The target is a DUF721 domain-containing protein from the Patescibacteria group.

Target sequence: MSLEPIRRFLPRAIQTAGIAEQVTAARVLFEAKQSLVRLWGEEKAAYVEMVSFAEGTLKIASRAGAALQELKMQTVRFQNDVNRVLGGKVVKKILLVNK

Starting antibody Fv, numbered sequentially along each chain: VH: EVQLQQSGAELVRPGASVKLSCTASGFTFTFYDLHWVKQRPEQGLEWIGRIFPGLGDTRYAPKFQDKATITADTSSNTAYLQLSSLTSEDTAVYYCTRPLSFFSGPLGYWGQGTTLTVSS VL: DIQMTQTTSSLSASLGDRVTISCRASQDIYKNVNWYQQKPDGTVKLLIYYANKLHSGVPSRFSGSGSGTDYSLTISNLEQEDIATYFCQQTYKSPWTFGGGTKVEIK

The predicted pose of the binder on its target:
């Protein structure tokens, strides 16, 4: 084995870790939207935006206060379905904000 | 109690326009979607679209995007369905309906229907 | 568009019969299906929502079941006032679509 394979492995490991972290955040937002579509249907889910995910907190926004109020009532079902698809307790808290 | 009172039957000629109304009472008008549904004889039910009066947002089935215009007047708690360039295919009963929850979903409350006849 | 298919357009049954009405979606709709009753006078009422939830005030002889693409409405003990047309509806994707309806008559 030459030294060339070792050098190639190191940058690749760093890239994979960075890519996985970025994909994980984007995947959480995507899967959260799809979970809400499964729970509420496309029309109702369209009233909210999946804004960001960081440190276990999923931030969700809407211009319609009634949508946030209804989501607050269903938070447990929603969070459980998202985490089921993600394969673990990834979403730990949901933050609801008005836009 | 929730009520949706629709305007009376209409008889119109092809090519004309018509505006049907649905007056709501017994709930906060700006908190719920209002939907319009078409029923032709022996054809079943077709969803036309909806409005959320709280934000003024509308959504239409693609089939109706160039046929129907849905509006609402929050001062009179009234939603409207305007149909343009009428043809015999527009002859139907038109229902306004409201979901059970704040937004879309199961349609728990229905108006009595308005019969539209397009005849030459 | 998601097509909702009720292959039985009408059926006749005797009072007291168990009647089952089927509805098939062209794709998975994740239980986002509702059932409506339309009386001969045109009056429409919600019976069942989210596949199997009984709406308030609806008699317990009505029930719903299904998942994925296959759903059904059951009337466990047919009564005279159940003469009506029954529609399924999906609310999973826009545009919302209805089944073609199943008319129930008493023999």
């Amino acid at each position: 084995m030459s030294l060339e394979p070792i050098r190639r492995f190191l940058p690749r490991a760093i890239q994979t870790a960075g890519i996985a972290e970025q994909v994980t955040a984007a995947r959480v937002l995507f899967e959260a939207k799809q979970s809400l579509v499964r729970l509420w249907g496309e029309e109702k889910a369209a009233y909210v935006e999946m804004v960001s995910f960081a440190e276990g907190t999923l931030k969700i926004a809407s211009r319609a206060g009634a949508a946030l109020q209804e989501l607050k009532m269903q938070t447990v079902r929603f969070q459980n379905d998202v985490n089921r698809v993600l394969g673990g307790k990834v979403v730990k808290k949901i933050l609801l904000v008005n836009k | 109690e929730v009520q949706l009172q629709q305007s009376g039957a209409e008889l119109v000629r092809p090519g004309a326009s018509v505006k049907l109304s649905c007056t709501a009472s017994g709930f906060t008008f700006t908190f719920y979607d209002l939907h319009w549904v078409k029923q032709r004889p022996e054809q079943g039910l077709e969803w036309i679209g909806r409005i959320f009066p709280g934000l003024g947002d509308t959504r239409y089935a693609p089939k109706f995007q160039d046929k129907a215009t849905i509006t609402a007047d929050t001062s009179s708690n009234t939603a409207y369905l305007q149909l343009s360039s009428l043809t015999s295919e527009d002859t139907a009963v038109y229902y306004c309906t409201r979901p059970l929850s704040f937004f879309s979903g199961p349609l728990g409350y229905w108006g009595q229907g308005t019969t539209l006849t397009v005849s030459s | 568009d998601i097509q909702m298919t009720q292959t039985t357009s009408s059926l006749s049954a005797s009072l007291g019969d168990r009647v089952t009405i089927s509805c098939r979606a062209s794709q998975d709709i994740y239980k986002n299906v509702n059932w409506y009753q339309q009386k001969p006078d045109g009056t429409v009422k919600l019976l069942i929502y989210y596949a199997n939830k009984l709406h308030s005030g609806v008699p317990s002889r009505f029930s719903g079941s299904g998942s994925g693409t296959d759903y059904s409405l059951t009337i466990s003990n047919l009564e005279q006032e159940d003469i009506a047309t029954y529609f399924c509806q999906q609310t999973y994707k826009s545009p919302w679509t209805f089944g073609g309806g199943t008319k129930v008559e008493i023999k």

All structures and effects described here were computed rather than measured, with each outcome drawn from comparing predicted interfaces.

## Light N32D

Light N32, in CDR-L1, hydrogen-bonded to the backbone of target R38. With aspartate in its place, the mutant ranked worse than the starting design, and no reliable binding pose emerged. Aspartate cannot donate a hydrogen bond as asparagine does, which may matter beside a backbone carbonyl.

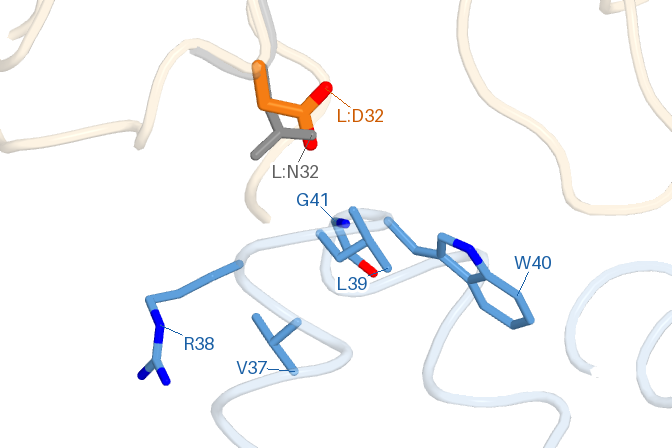
Light N32D overlaid on the earlier pose near target V37 to G41, with the old side chain gray, the new one orange and the target blue. Throughout, dashed lines are the polar contacts of just the one model drawn; the discussion ignores those that don't recur across predictions.

## Heavy F102S

This substitution replaced a CDR-H3 phenylalanine that lay against target A66. Predicted affinity rose sharply, and the mutant became the parent sequence.

The serine only grazed A66, but heavy S104 now met target K44 and light Y50 hydrogen-bonded to target R77. Heavy S101 lost its bond to target E70, and heavy R50 its packing against target Y47. Removing the ring may have let the loop settle more comfortably.

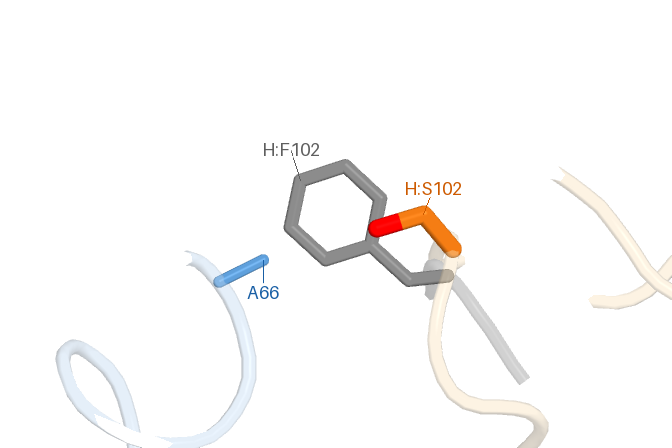
Heavy F102S beside target A66, with the old binder overlaid on the new pose.

## Light W96F

In CDR-L3, light W96 rested against target E43. The phenylalanine mutant scored far below the parent sequence. The smaller ring still reached E43, but contacts shifted elsewhere, with heavy F103 leaving target W40 and E70. Tryptophan's bulk may help position the neighboring loops.

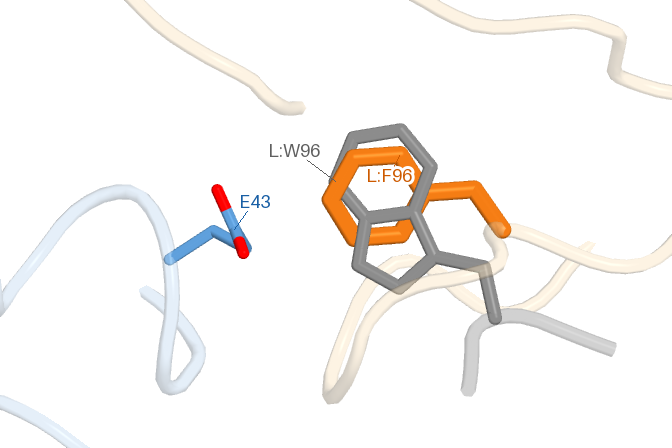
Light W96F next to target E43.

## Heavy F103L

Heavy F103, in CDR-H3, touched target W40, K44, Y47, A66, A67 and E70. Changing it to leucine made the modelled interaction stronger, and the substitution was carried forward.

Leucine kept only Y47 and A67, while the contacts around target E43 reorganized. Light S94 hydrogen-bonded to it and heavy W47 packed against it, whereas heavy R50 gave up its salt bridge and regained packing with target Y47. The negative charge of heavy D33 was also no longer close to E43. A smaller hydrophobic residue apparently allowed a better overall fit.

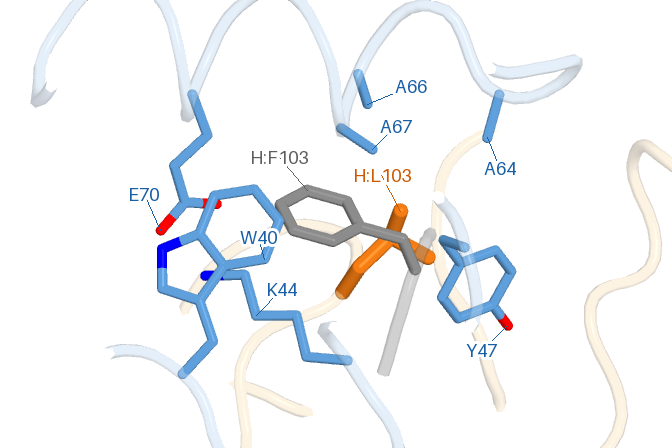
Heavy F103L among target W40, K44, Y47, A64, A66, A67 and E70.

## Light K93A

Light K93, in CDR-L3, made only glancing contact with target E42. On substitution with alanine, predicted affinity fell steeply. Alanine brushed E42 too, so the contacts do not explain the loss. The lysine's charge may have helped at a distance, given the acidic target pair E42 and E43.

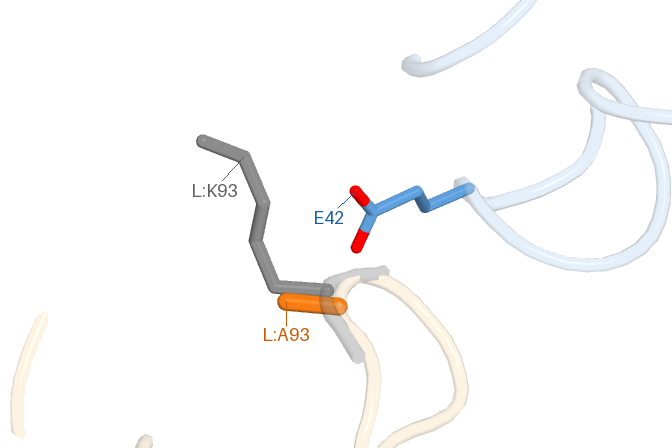
Light K93A beside target E42.

## Light W96Y

Here tyrosine replaced the tryptophan lying against target E43. The mutant was far inferior by the score. Tyrosine kept that contact, but heavy W47 came away from E43 and heavy R50 from target Y47. As with phenylalanine, a single ring seemed unable to support the surrounding interface.

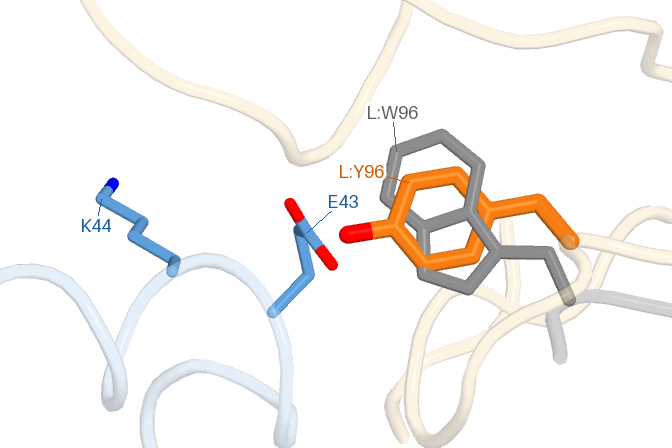
Light W96Y with target E43 and K44.

## Light N32W

Light N32, still bonded to the backbone of target R38, was changed to tryptophan. This mutant ranked far worse than the parent sequence.

Tryptophan preserved a bond to that backbone and added packing against target L39 and W40, although light Y50 lost its bond to target R77. Taken with the aspartate result, this suggests that the site suits a small, neutral hydrogen-bond donor.

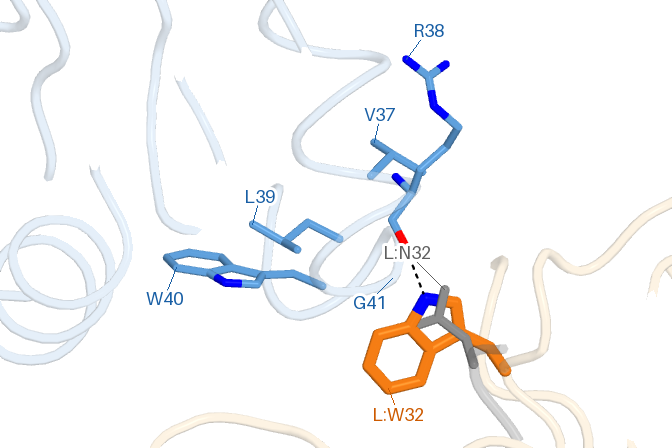
Light N32W alongside target V37 to G41.

## Light Y30G

The ring of light Y30, in CDR-L1, lay against target R38. With glycine there, the modelled interaction became much weaker. Contact with R38 nearly vanished, and the bond from light Y50 to target R77 was lost. Aromatic rings pair well with arginine's flat, charged end, and glycine presumably offered nothing in exchange.

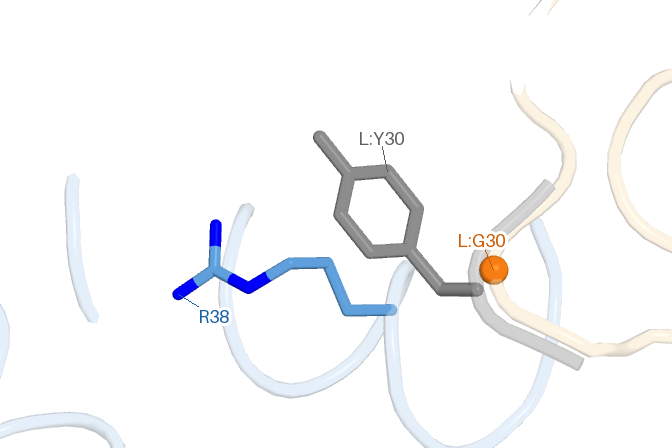
Light Y30G near target R38.

## Heavy S104Y

Heavy S104, in CDR-H3, only lightly touched target K44. Substituting tyrosine lowered predicted affinity considerably.

The tyrosine hydrogen-bonded to target E43 and packed against E43, K44 and Y47. However, heavy W47, heavy R50 and light Y92 lost their packing against target E43, Y47 and R38, respectively. The large ring probably made its contacts by displacing more useful ones.

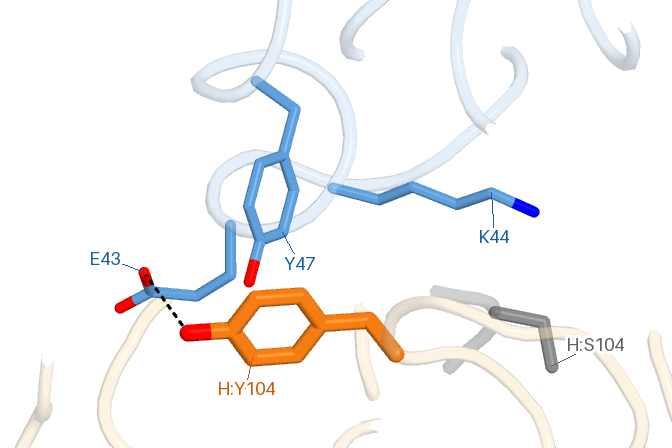
Heavy S104Y among target E43, K44 and Y47.

## Heavy L55P

From CDR-H2, heavy L55 reached the target loop residues R63 and A64. The proline mutant scored well below the parent sequence. It held no consistent contact with the target, probably because proline lacks leucine's reach and restricts the backbone.

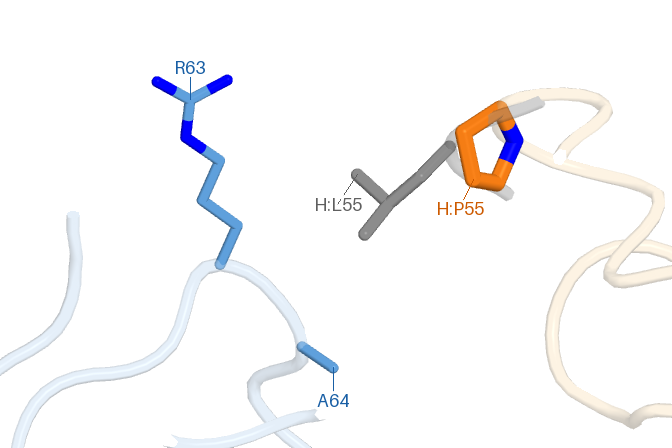
Heavy L55P near target R63 and A64.

## Light Y92W

Light Y92, in CDR-L3, packed against target V37 and R38 and formed a backbone-to-backbone hydrogen bond with target E42. Tryptophan at this position ranked much worse.

All of those contacts survived. Heavy W47 left target E43, but heavy R50 gained a salt bridge to it and heavy S101 a bond to target E70. These changes offer no clear reason for so large a drop.

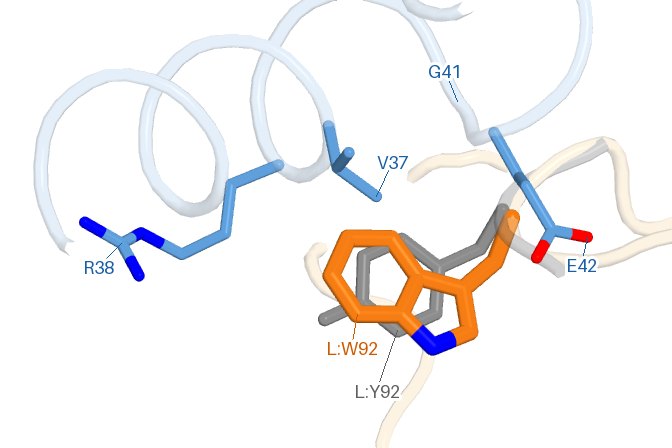
Light Y92W with target V37, R38, G41 and E42.

## Heavy R59N

Heavy R59, in CDR-H2, formed a salt bridge with target E43. When it became asparagine, predicted affinity fell. Asparagine still hydrogen-bonded to E43, and heavy R50 picked up a salt bridge there, but this apparently did not replace the long, positive side chain at position 59.

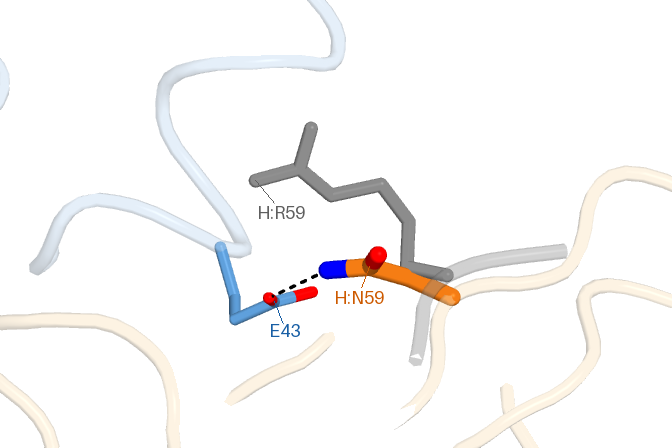
Heavy R59N facing target E43.

## Light Y30I

Isoleucine took the place of the tyrosine resting on target R38. By the score, the mutant was markedly inferior to the parent sequence. Isoleucine still packed against R38, but light Y92 no longer did. Together with the glycine result, this suggests that R38 prefers an aromatic partner here, and that hydrophobic contact alone is not enough.

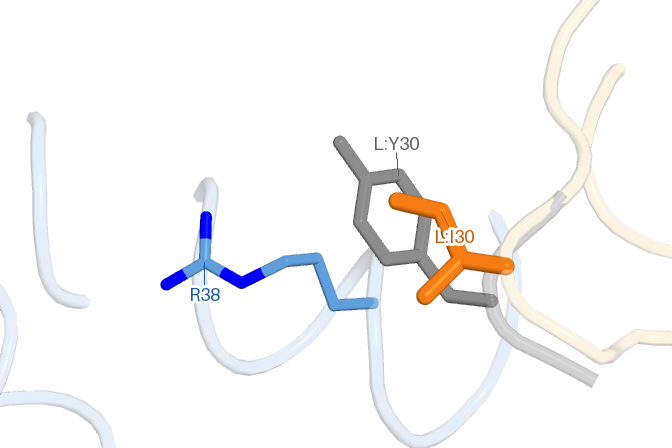
Light Y30I beside target R38.

## Heavy R50Y

Heavy R50, in CDR-H2, both hydrogen-bonded to target Y47 and packed against it. The tyrosine mutant ranked far worse and could not be placed on the target with confidence. A rigid, neutral ring may be a poor replacement for a flexible, positive side chain between target Y47 and E43.

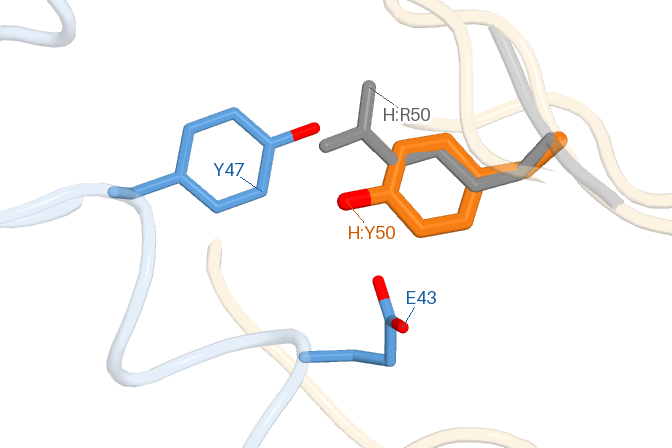
Heavy R50Y overlaid on the earlier pose, with target E43 and Y47.

## Heavy F52Y

Heavy F52, also in CDR-H2, lay against target Y47. With tyrosine, which adds a hydroxyl, the mutant scored above the parent sequence, and the substitution was kept.

The ring retained Y47 and also reached target A64. In CDR-H3, heavy S101 and the backbones of heavy S102 and L103 gained hydrogen bonds to target E70. The hydroxyl made no evident bond to the target, so the benefit may have come from a subtle change in seating.

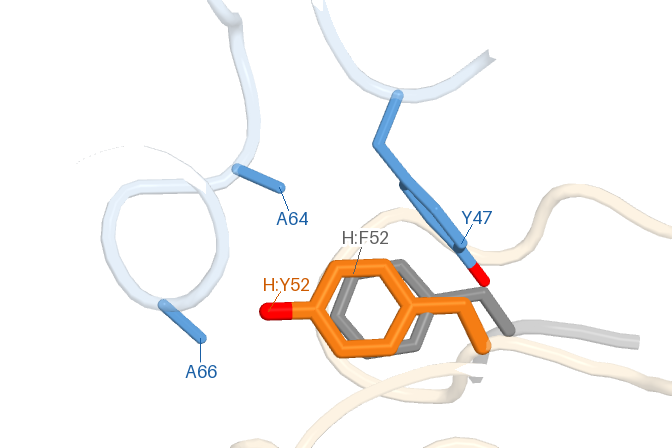
Heavy F52Y with target Y47, A64 and A66.

## What the predictions favor

The best design combined heavy F102S, F103L and F52Y. It ranked far better than the starting design and had a confidently predicted interface.

Final sequence: VH: EVQLQQSGAELVRPGASVKLSCTASGFTFTFYDLHWVKQRPEQGLEWIGRIYPGLGDTRYAPKFQDKATITADTSSNTAYLQLSSLTSEDTAVYYCTRPLSSLSGPLGYWGQGTTLTVSS VL: DIQMTQTTSSLSASLGDRVTISCRASQDIYKNVNWYQQKPDGTVKLLIYYANKLHSGVPSRFSGSGSGTDYSLTISNLEQEDIATYFCQQTYKSPWTFGGGTKVEIK

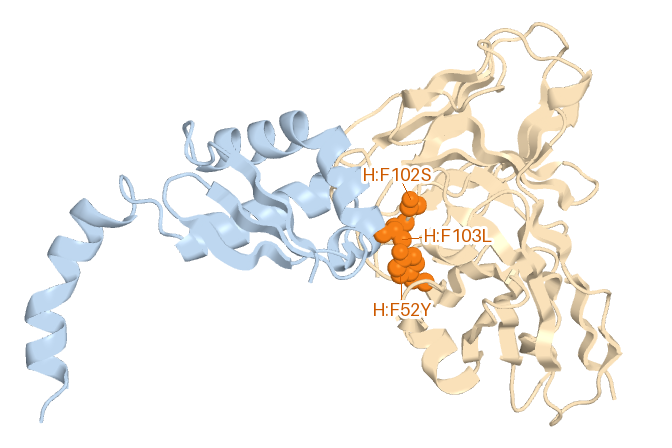
The whole final complex, with the target pale blue, the binder pale orange and the side chains that differ from the start as orange spheres.

The predictions favor a compact CDR-H3, with serine at heavy 102 and 104 and leucine at heavy 103. In that form, the loop covered target Y47, A66 and A67 and offered hydrogen bonds to target E70. Target Y47 was also served by arginine at heavy 50 and tyrosine at heavy 52, while leucine at heavy 55 reached target R63 and A64.

Around target E42 and E43, the models preferred positive residues at heavy 59 and light 93, with tryptophan at light 96. Target R38 was best matched by tyrosines at light 30 and 92, plus asparagine at light 32 for its backbone.

The changes to avoid are removing those positive charges, shrinking light 30 or 96, and placing acid at light 32 or proline at heavy 55. Larger rings at light 32, light 92 and heavy 104 also lowered predicted affinity, even when they touched more of the target.